The binder, an antibody Fv, covers a mostly helical surface of the bacterial ribonuclease VapC, where short loops link the helices and charged side chains lie among hydrophobic ones.

The target sequence, possibly one domain of the protein: MIGLDTNVLVRYLTQDDAKQAAAAARLVESLTSAEPGFVSHVVLVESAWVLESCYEADAARIATVVETLLRSESIRVERAEVVWRALRRFRDGKGDFSDVLVTELAAEAGCVAVYTFDRGAVKRSGMTLLA

The starting design: VH: QVQLQQSGPGLVKPSGTLSLTCAVSGASITRAHKWSWVRQSPGRGLEWIGGIINNLLTQYSPSLKSRVTMSVDQPKNQFSLHLTSVTAADTAVYYCARWEINGAYWGQGTLVTVSS VL: DIQLTQSPSSLSVSVGDRVTITCRASQAIKENLAWYQQKPGKAPKLLLYAADSLESGVPSRFSGSGSGTDFTLTISSLQPEDFATYYCQHQGSRSFFGGGTKVEIK

In silico complex, binder last:
């Protein structure tokens, strides 16, 4: 099993660098269920942010990317059950993907609240504003 | 051998929707390649319309973004272009293409005329 | 967004001439640039990719150079079949084309 870094995943998804995208595609297409690629929560969050900020991906597009990774037989997503819950909340308009995943991970750890300075995260993701 | 075969109407009324389909043989549409649409009108060179990577990431030309959608039909191994609210300025030869670092495959081209 | 400016817009040249076409990107794009040839009534044909890499089956008289913002396509000795329009293309997620350079014989 091999780990996929954010840069490798983003090059694969965007094809925005001819040589690096070709190398990423060769790696990703070589993965199998017996020798899968691993995608951590850090990579998911960073990838979603990069796609949104640098490539103007909307919520529907980010949800499609996450779901495609979750359904791939050649990709193992860290704690996929938590990511599936985050994806459902994200599609229901419960904040951006990163904030929703942070909240789900905190809940899994037994946290009673997640504090933030971001007023949007309070309203959409169920976080608690730290005034 | 990868082949791209275009289909769709060559005549569209003003205010209508231009719809074209590109059927792919010799490769799976689900691979991480760029599946693109390009057009060329008599007063213009090549104009990139947009591209997709197996419905994971779609990018559209900013000048067309409000009127264009692209989609993949995975069971049929096809991808499609839809351009709404067309005018005479949208009259062009439309090409589908598959692009990778060391190769390019193009459809045969479809002249689409926007006229009453 | 990346804008590509080609120059010249057209050339009148003789067989055997050395032809140079330039493409300038509005921002640095490393070597992520392709060159295409298009003849009337035909789809574009890839000549070079990654700025300087020759596509299979393309004659060695075609060469490319550049990195960053400034790129050049060179035809070392023009042949009659090289009459065409040439386009540069950014090999990014948004694959914009340059405006084209028409190369006319004579």
């Amino acid at each position: 099993m091999i780990g996929l870094d954010t840069n490798v995943l983003v090059r694969y998804l965007t094809q925005d660098d001819a040589k690096q995208a070709a190398a990423a595609a060769r790696l990703v297409e070589s993965l199998t269920s017996a020798e899968p690629g691993f995608v951590s929560h850090v990579v998911l969050v960073e990838s979603a942010w990069v796609l949104e900020s640098c490539y103007e991906a909307d919520a529907a597009r980010i949800a499609t990317v996450v779901e495609t990774l979750l359904r791939s037989e050649s990709i193992r997503v860290e704690r996929a059950e938590v990511v599936w819950r985050a994806l459902r909340r994200f599609r229901d308009g419960k904040g951006d993907f990163s904030d929703v995943l942070v909240t789900e991970l905190a809940a899994e750890a037994g946290c009673v609240a997640v504090y933030t300075f971001d007023r949007g995260a309070v309203k959409r993701s169920g976080m608690t504003l730290l005034a | 051998q990868v082949q791209l075969q275009q289909s769709g109407p060559g005549l569209v009324k003003p205010s209508g929707t231009l719809s074209l389909t590109c059927a792919v043989s010799g490769a799976s549409i689900t691979r991480a390649h760029k599946w693109s649409w390009v057009r060329q009108s008599p007063g213009r060179g090549l104009e990139w319309i947009g591209g997709i990577i197996n419905n994971l990431l779609t990018q559209y030309s900013p000048s067309l973004k409000s009127r264009v959608t692209m989609s993949v039909d995975q069971p049929k191994n096809q991808f499609s272009l839809h351009l709404t609210s067309v005018t005479a300025a949208d009259t062009a030869v439309y090409y589908c293409a598959r692009w990778e670092i060391n190769g390019a495959y193009w459809g045969q081209g479809t002249l689409v005329t926007v006229s009453s | 967004d990346i804008q590509l400016t080609q120059s010249p817009s057209s050339l009148s040249v003789s067989v055997g001439d050395r032809v140079t076409i330039t493409c300038r990107a509005s921002q640095a794009i490393k070597e992520n640039l392709a060159w295409y040839q298009q003849k009337p009534g035909k789809a574009p044909k890839l000549l070079l990719y990654a700025a300087d890499s020759l596509e299979s089956g393309v004659p060695s008289r075609f060469s490319g150079s550049g990195s960053g913002t400034d790129f050049t396509l060179t035809i070392s000795s023009l042949q009659p079949e090289d009459f065409a329009t040439y386009y540069c293309q950014h090999q990014g997620s948004r694959s914009f084309f340059g405006g084209g350079t028409k190369v006319e014989i004579k």

The surface runs from R11 to E29 and from L51 to T68 of the target. Binder residues are marked HC for the heavy chain or LC for the light chain, and are numbered sequentially rather than by an antibody scheme. All structures and binding effects here come from computation, not experiment. Each candidate is built on and compared with the baseline, the best design so far. The first baseline is the starting design, which has no reliable placement on the target.

HC I53V/T58I with LC S93K is predicted to stabilize the complex. The Fv now takes a definite position. HC V53 rests against target T14 and Q15, while HC I58 only grazes R61. LC K93 hydrogen-bonds to the backbone of target C54 and lies against Y55, a natural arrangement for a long side chain with a polar tip. No single edit can take the credit, and all three are carried forward.

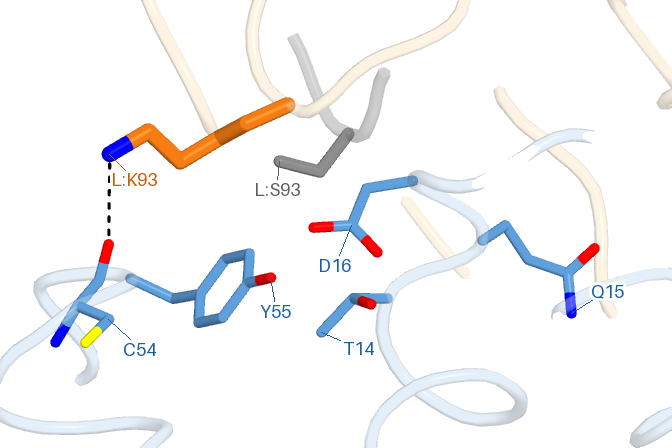
LC S93K, with the old side chain in gray, the new one in orange, and target T14, Q15, D16, C54 and Y55 in blue. Here and below, any dashes link polar atoms that lie close in one sampled model; the discussion ignores those that don't recur across predictions.

HC V53I with LC K30S gives a large predicted loss, and the placement becomes uncertain again. Isoleucine restores a methylene where valine fits against target T14 and Q15. Serine removes a positive charge near target R11, but also gives up the salt bridge to D17. Crowding, the missing bridge or both could be responsible. The baseline stands.

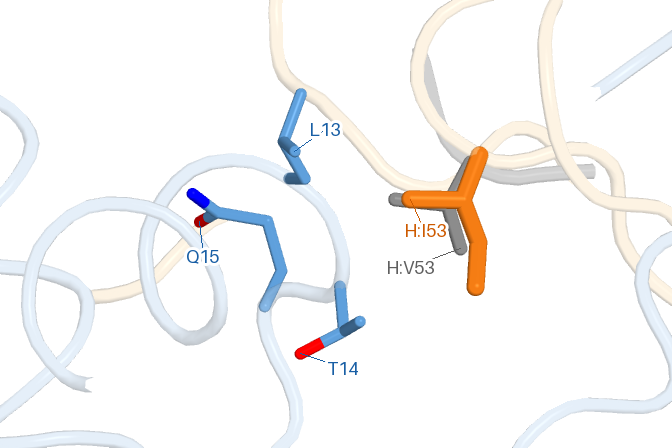
HC V53I beside target L13, T14 and Q15.

HC T30N/W35L/L57M brings a predicted gain and becomes the baseline. HC L57 touches target T14 and L51, whereas methionine reaches L13, L51 and R61, perhaps because its flexible chain follows that surface better. HC 30 and 35 make no lasting target contact before or after, though they may act indirectly. Elsewhere, HC H33 gains a hydrogen bond to target E29 and HC I101 meets A25, while HC A32 leaves Y12 and LC Q91 leaves A18.

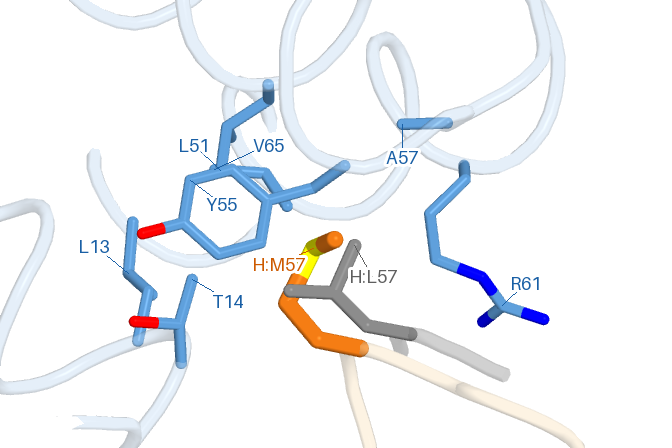
HC L57M among target L13, T14, L51 and R61.

HC L56A/N102L with LC K93L is predicted to destabilize the complex greatly and is dropped. No dependable binding mode remains. Alanine lacks the bulk that HC L56 lays against target V65 and T68, and leucine cannot replace the hydrogen bond from LC K93 to the C54 backbone. HC N102 has no consistent contact to lose, which makes the other two edits the more obvious suspects.

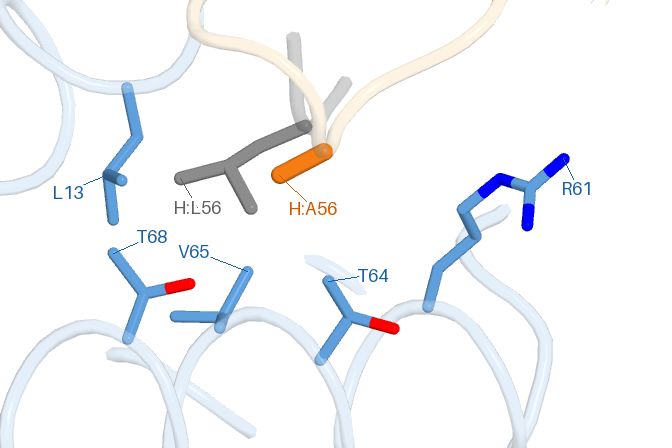
HC L56A near target R61, T64, V65 and T68.

For HC K34T/N54R/M57V the predicted loss is large, and the baseline is kept. The Fv has no settled position once these edits replace two side chains that hydrogen-bond to the target backbone, HC K34 at Q15 and HC N54 at Y12. Valine also shortens the reach of HC 57 toward target L13, L51 and R61. Their separate costs are unknown.

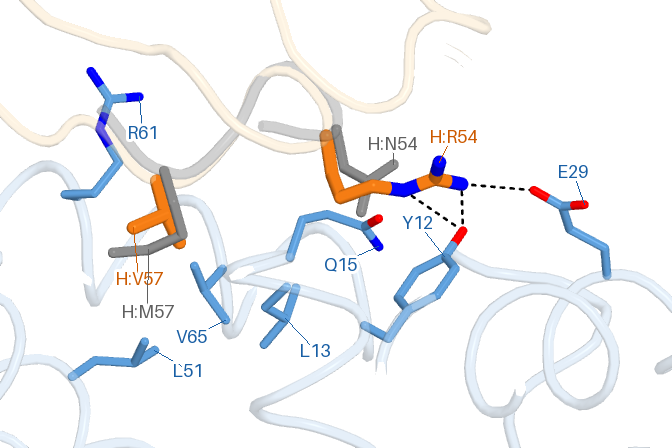
HC N54R/M57V with target Y12, L13, L51 and R61.

HC N54W/L56D with LC A50W is rejected with a large predicted loss and no clear placement. Tryptophans replace small residues that sit directly against the target, HC N54 at Y12 and LC A50 at K19, so they may not fit. Aspartate puts a charge where HC L56 covers target V65 and T68, a probable mismatch.

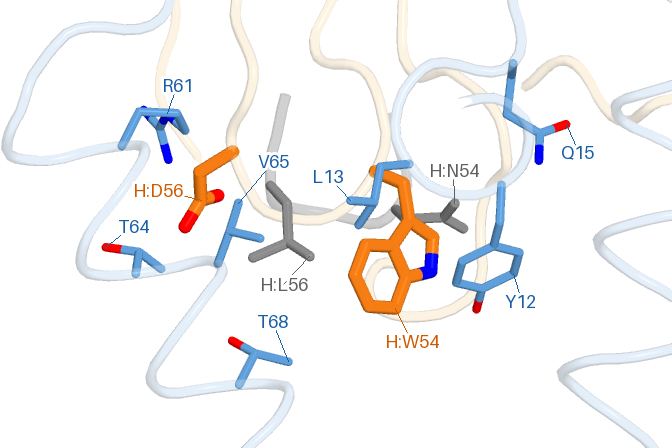
HC N54W/L56D, overlaid on the baseline pose, near target Y12, R61, V65 and T68.

LC N32I alone is predicted to destabilize the complex severely, so asparagine stays. Its amide hydrogen-bonds to target D17 and to the backbone of A18. Isoleucine is similar in size but can make neither bond, and the Fv loses its defined position. This single edit suggests that the site needs polar partners more than hydrophobic cover.

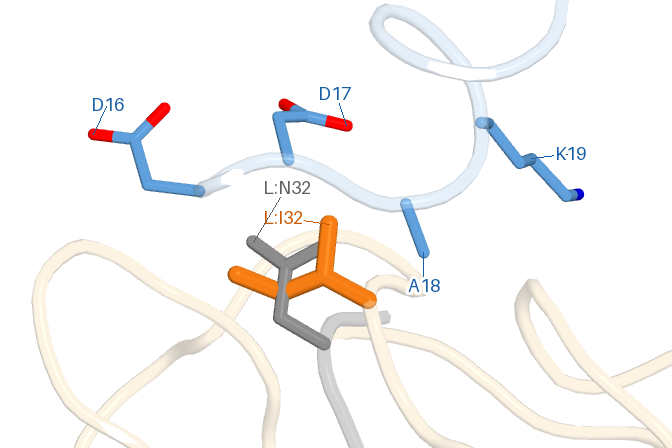
LC N32I facing target D16, D17, A18 and K19.

HC W99L yields a predicted gain and joins the baseline. Neither side chain is in steady contact with the target, and the hydrogen bond from HC H33 to target E29 disappears, so the contacts do not explain the result. The smaller residue may let CDR-H3 settle differently.

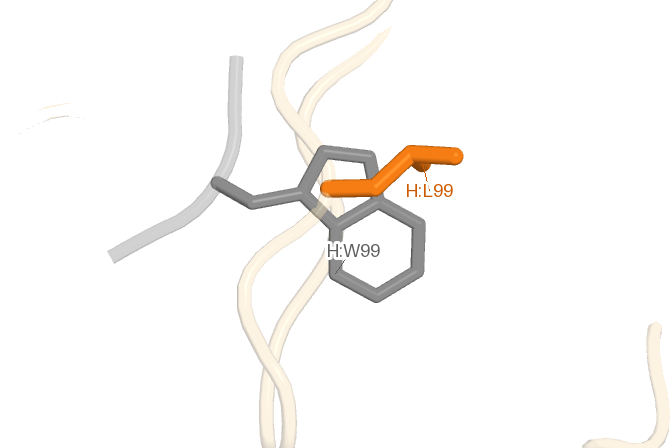
HC W99L, with no target residue close enough to be drawn.

HC N55F/L56M/I101L is predicted to destabilize the complex and is not kept. The Fv stays placed, but phenylalanine loses the faint contact of HC N55 with target R61. HC M56 keeps the backbone hydrogen bond to R61 and the contact with T64, trading T68 for V65. HC L101 retains target A21 and A22 but loses A18. New contacts from HC N54 to target L13, including a hydrogen bond to its backbone, apparently do not compensate.

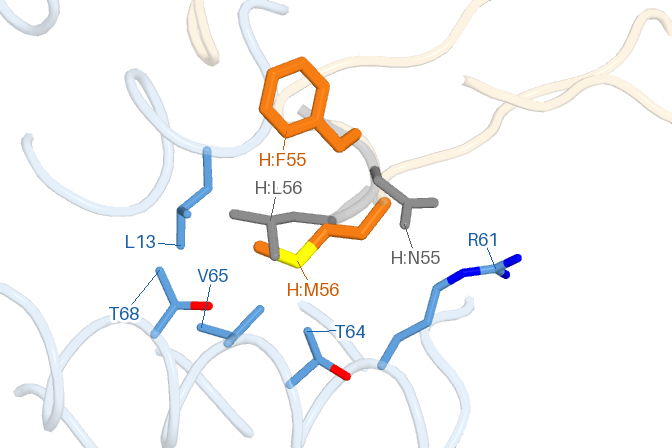
HC N55F/L56M beside target R61, T64, V65 and T68.

With HC V53R/L56M/I101L comes a large predicted loss, leaving the baseline unchanged. The placement is now unreliable, although it survives HC L56M/I101L in the previous candidate. That points to arginine, which is probably too long and too charged for the spot valine fills against target T14 and Q15.

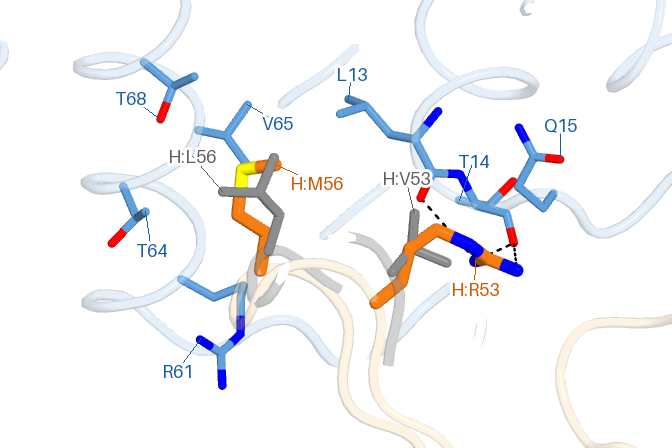
HC V53R/L56M with target T14, Q15, R61, T64 and T68.

LC E31V/N32Y/G92V is predicted to destabilize the complex strongly and is discarded. Valine relieves the like-charge approach of LC E31 to target D17, but tyrosine replaces the LC N32 amide that bonds to D17 and A18. LC G92V adds bulk where glycine just brushes target D16. Any benefit from removing the charge seems outweighed, and no definite binding mode emerges.

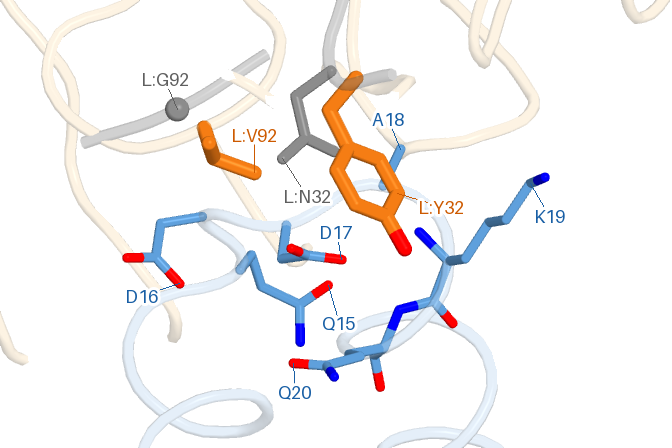
LC N32Y/G92V, overlaid on the baseline pose, along target Q15 to Q20.

HC I58L with LC G92D produces a large predicted loss, and neither edit is retained. Leucine changes the branching of a side chain that leans on target R61, while aspartate brings a negative charge close to target D16. Repulsion is a plausible reason why the Fv can no longer be placed, but the two edits are not tested apart.

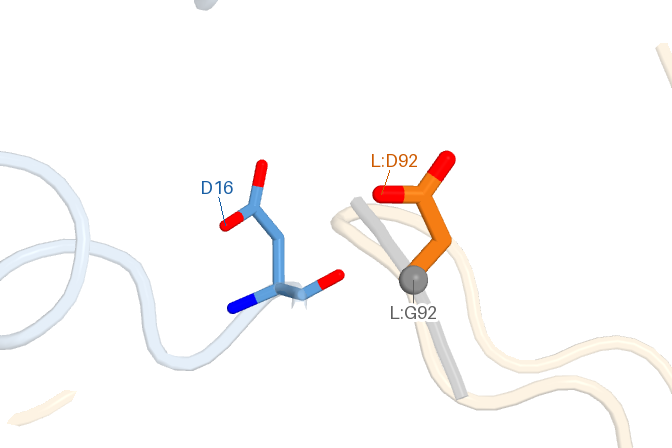
LC G92D next to target D16.

HC K34L/L56A with LC N32L is set aside after a large predicted loss. The edits disturb separate footholds: HC K34 on target Q15, HC L56 on T64 and T68, and LC N32 on D17 and A18. Given the result for LC N32I, losing that amide may alone be enough to explain the uncertain placement.

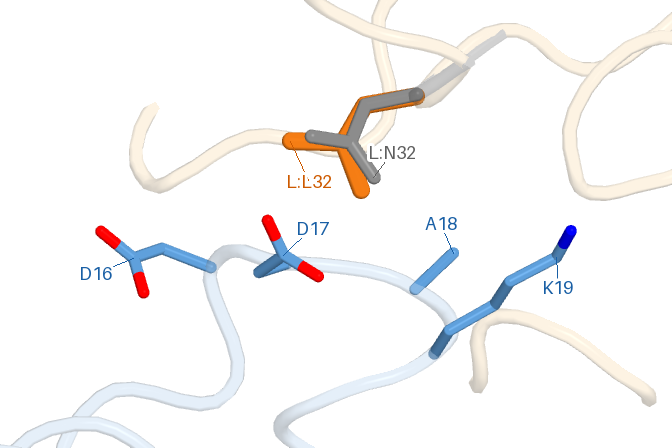
LC N32L, overlaid on the baseline pose, near target D16, D17, A18 and K19.

On its own, HC M57Y is predicted to destabilize the complex greatly, so methionine remains. The Fv keeps a defined position, in which tyrosine hydrogen-bonds to the backbone of target T14 and touches T14 and Y55. HC R31 even gains a salt bridge to target E29. However, the methionine's contacts with L13 and L51 are gone, suggesting that covering these leucines matters more than the added polar bonds.

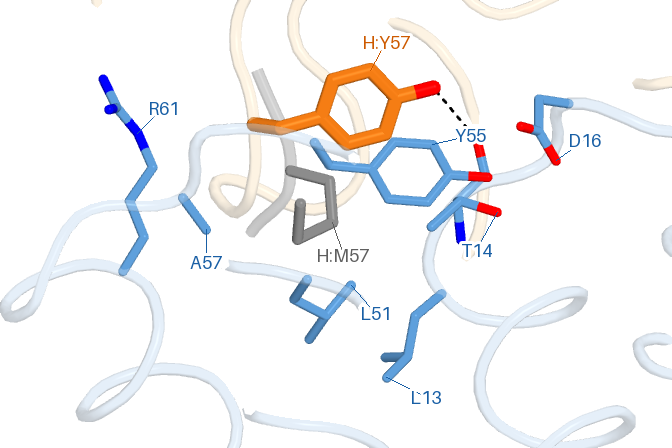
HC M57Y among target L13, T14, L51 and Y55.

HC M57S/I101L with LC R94V shows a large predicted loss and is not adopted. Serine is small and polar for the patch at target L13 and L51, and valine cannot keep the salt bridge from LC R94 to E56. Leucine reshapes the HC 101 side chain that covers target A18, A21 and A22. Any of these could contribute to the lack of a settled position.

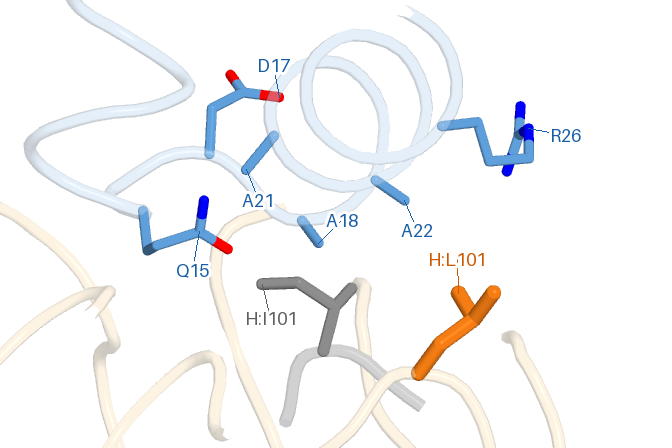
HC I101L beside target A18, A21, A22 and R26.

LC Q91T results in a predicted loss, and glutamine stays. The shorter threonine leaves target A18 and only skims Q15 and D16. LC N32 also loses its hydrogen bond to target D17, so glutamine may both touch the target and help hold that neighbouring contact in place.

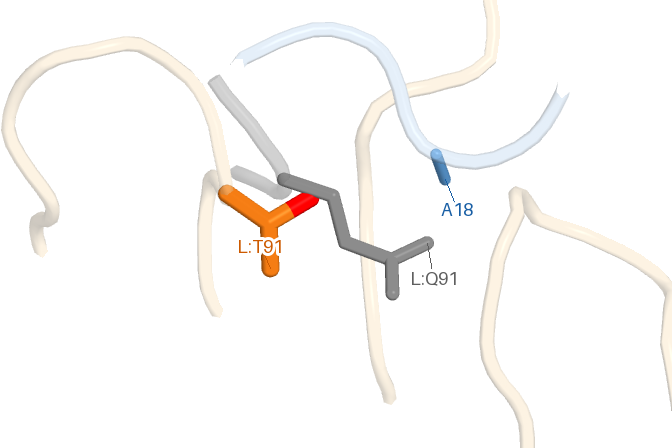
LC Q91T next to target A18.

HC I29T with LC E31Y is predicted to stabilize the complex greatly, and both edits are kept. LC E31 touches target K19 but holds a negative charge near D17. Tyrosine keeps the K19 contact, lies against D17 and hydrogen-bonds to it. Turning a repulsion into a bond is a likely source of the gain, although HC T29, which like isoleucine makes no lasting contact, may help by reshaping CDR-H1. In that loop, HC R31 gains a salt bridge to target E29, HC A32 meets A25 and the HC H33 backbone bonds to Q15, while HC K34 loses its packing against Q15.

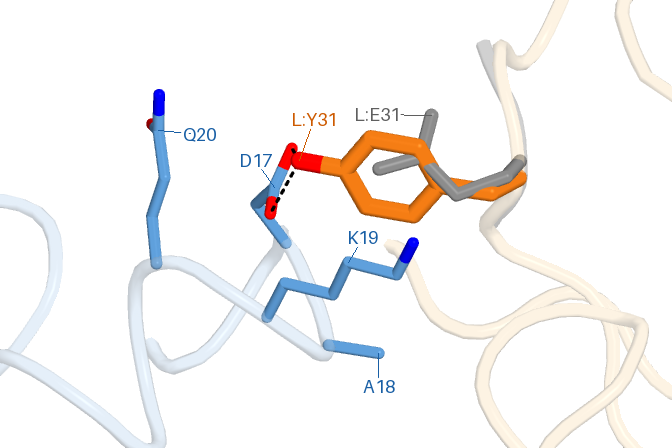
LC E31Y facing target D17, A18, K19 and Q20.

The best design overall carries HC I29T/T30N/W35L/I53V/L57M/T58I/W99L and LC E31Y/S93K. It has a well-defined modelled interface and a large predicted gain over the start.

Its sequence: VH: QVQLQQSGPGLVKPSGTLSLTCAVSGASTNRAHKLSWVRQSPGRGLEWIGGIVNNLMIQYSPSLKSRVTMSVDQPKNQFSLHLTSVTAADTAVYYCARLEINGAYWGQGTLVTVSS VL: DIQLTQSPSSLSVSVGDRVTITCRASQAIKYNLAWYQQKPGKAPKLLLYAADSLESGVPSRFSGSGSGTDFTLTISSLQPEDFATYYCQHQGKRSFFGGGTKVEIK

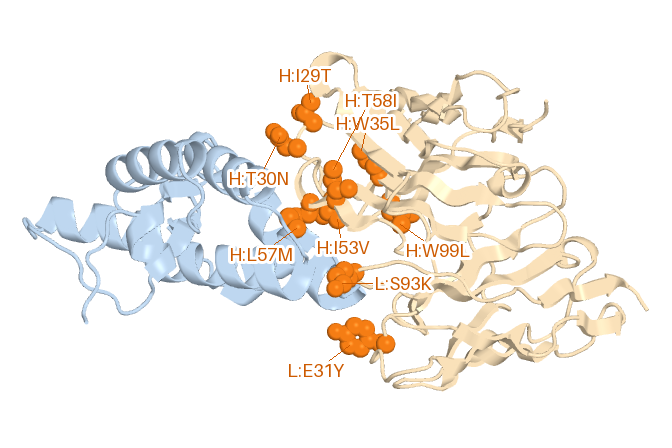
The whole final complex, with the target in pale blue, the binder in pale orange and side chains that differ from the start as orange spheres.

Around target D17 and A18, the predictions favor polar partners: asparagine at LC 32, tyrosine at LC 31, lysine at LC 30 and glutamine at LC 91. Over target L13 and L51 they favor a flexible hydrophobic side chain, methionine at HC 57. Single edits support the choices at LC 32, LC 91 and HC 57, as well as leucine over tryptophan at HC 99, away from direct contact.

The remaining preferences rest on combined edits. They point to a compact valine at HC 53 against target T14 and Q15, leucine at HC 56 against T68, and isoleucines at HC 58 and 101 against R61 and the helix bearing A25. HC K34, HC N54 and LC K93 supply hydrogen bonds to the target backbone. In the final model, basic residues also meet the target's acids, HC R31 at E29 and both LC R94 and HC K65 at E56, though HC 31 and 65 are never varied.

The predictions argue against hydrophobic replacements for LC N32 and tyrosine at HC 57. Less directly, they disfavor acidic side chains near target D16 and D17, extra bulk at HC 53 and 54, and small side chains at HC 56 and 57.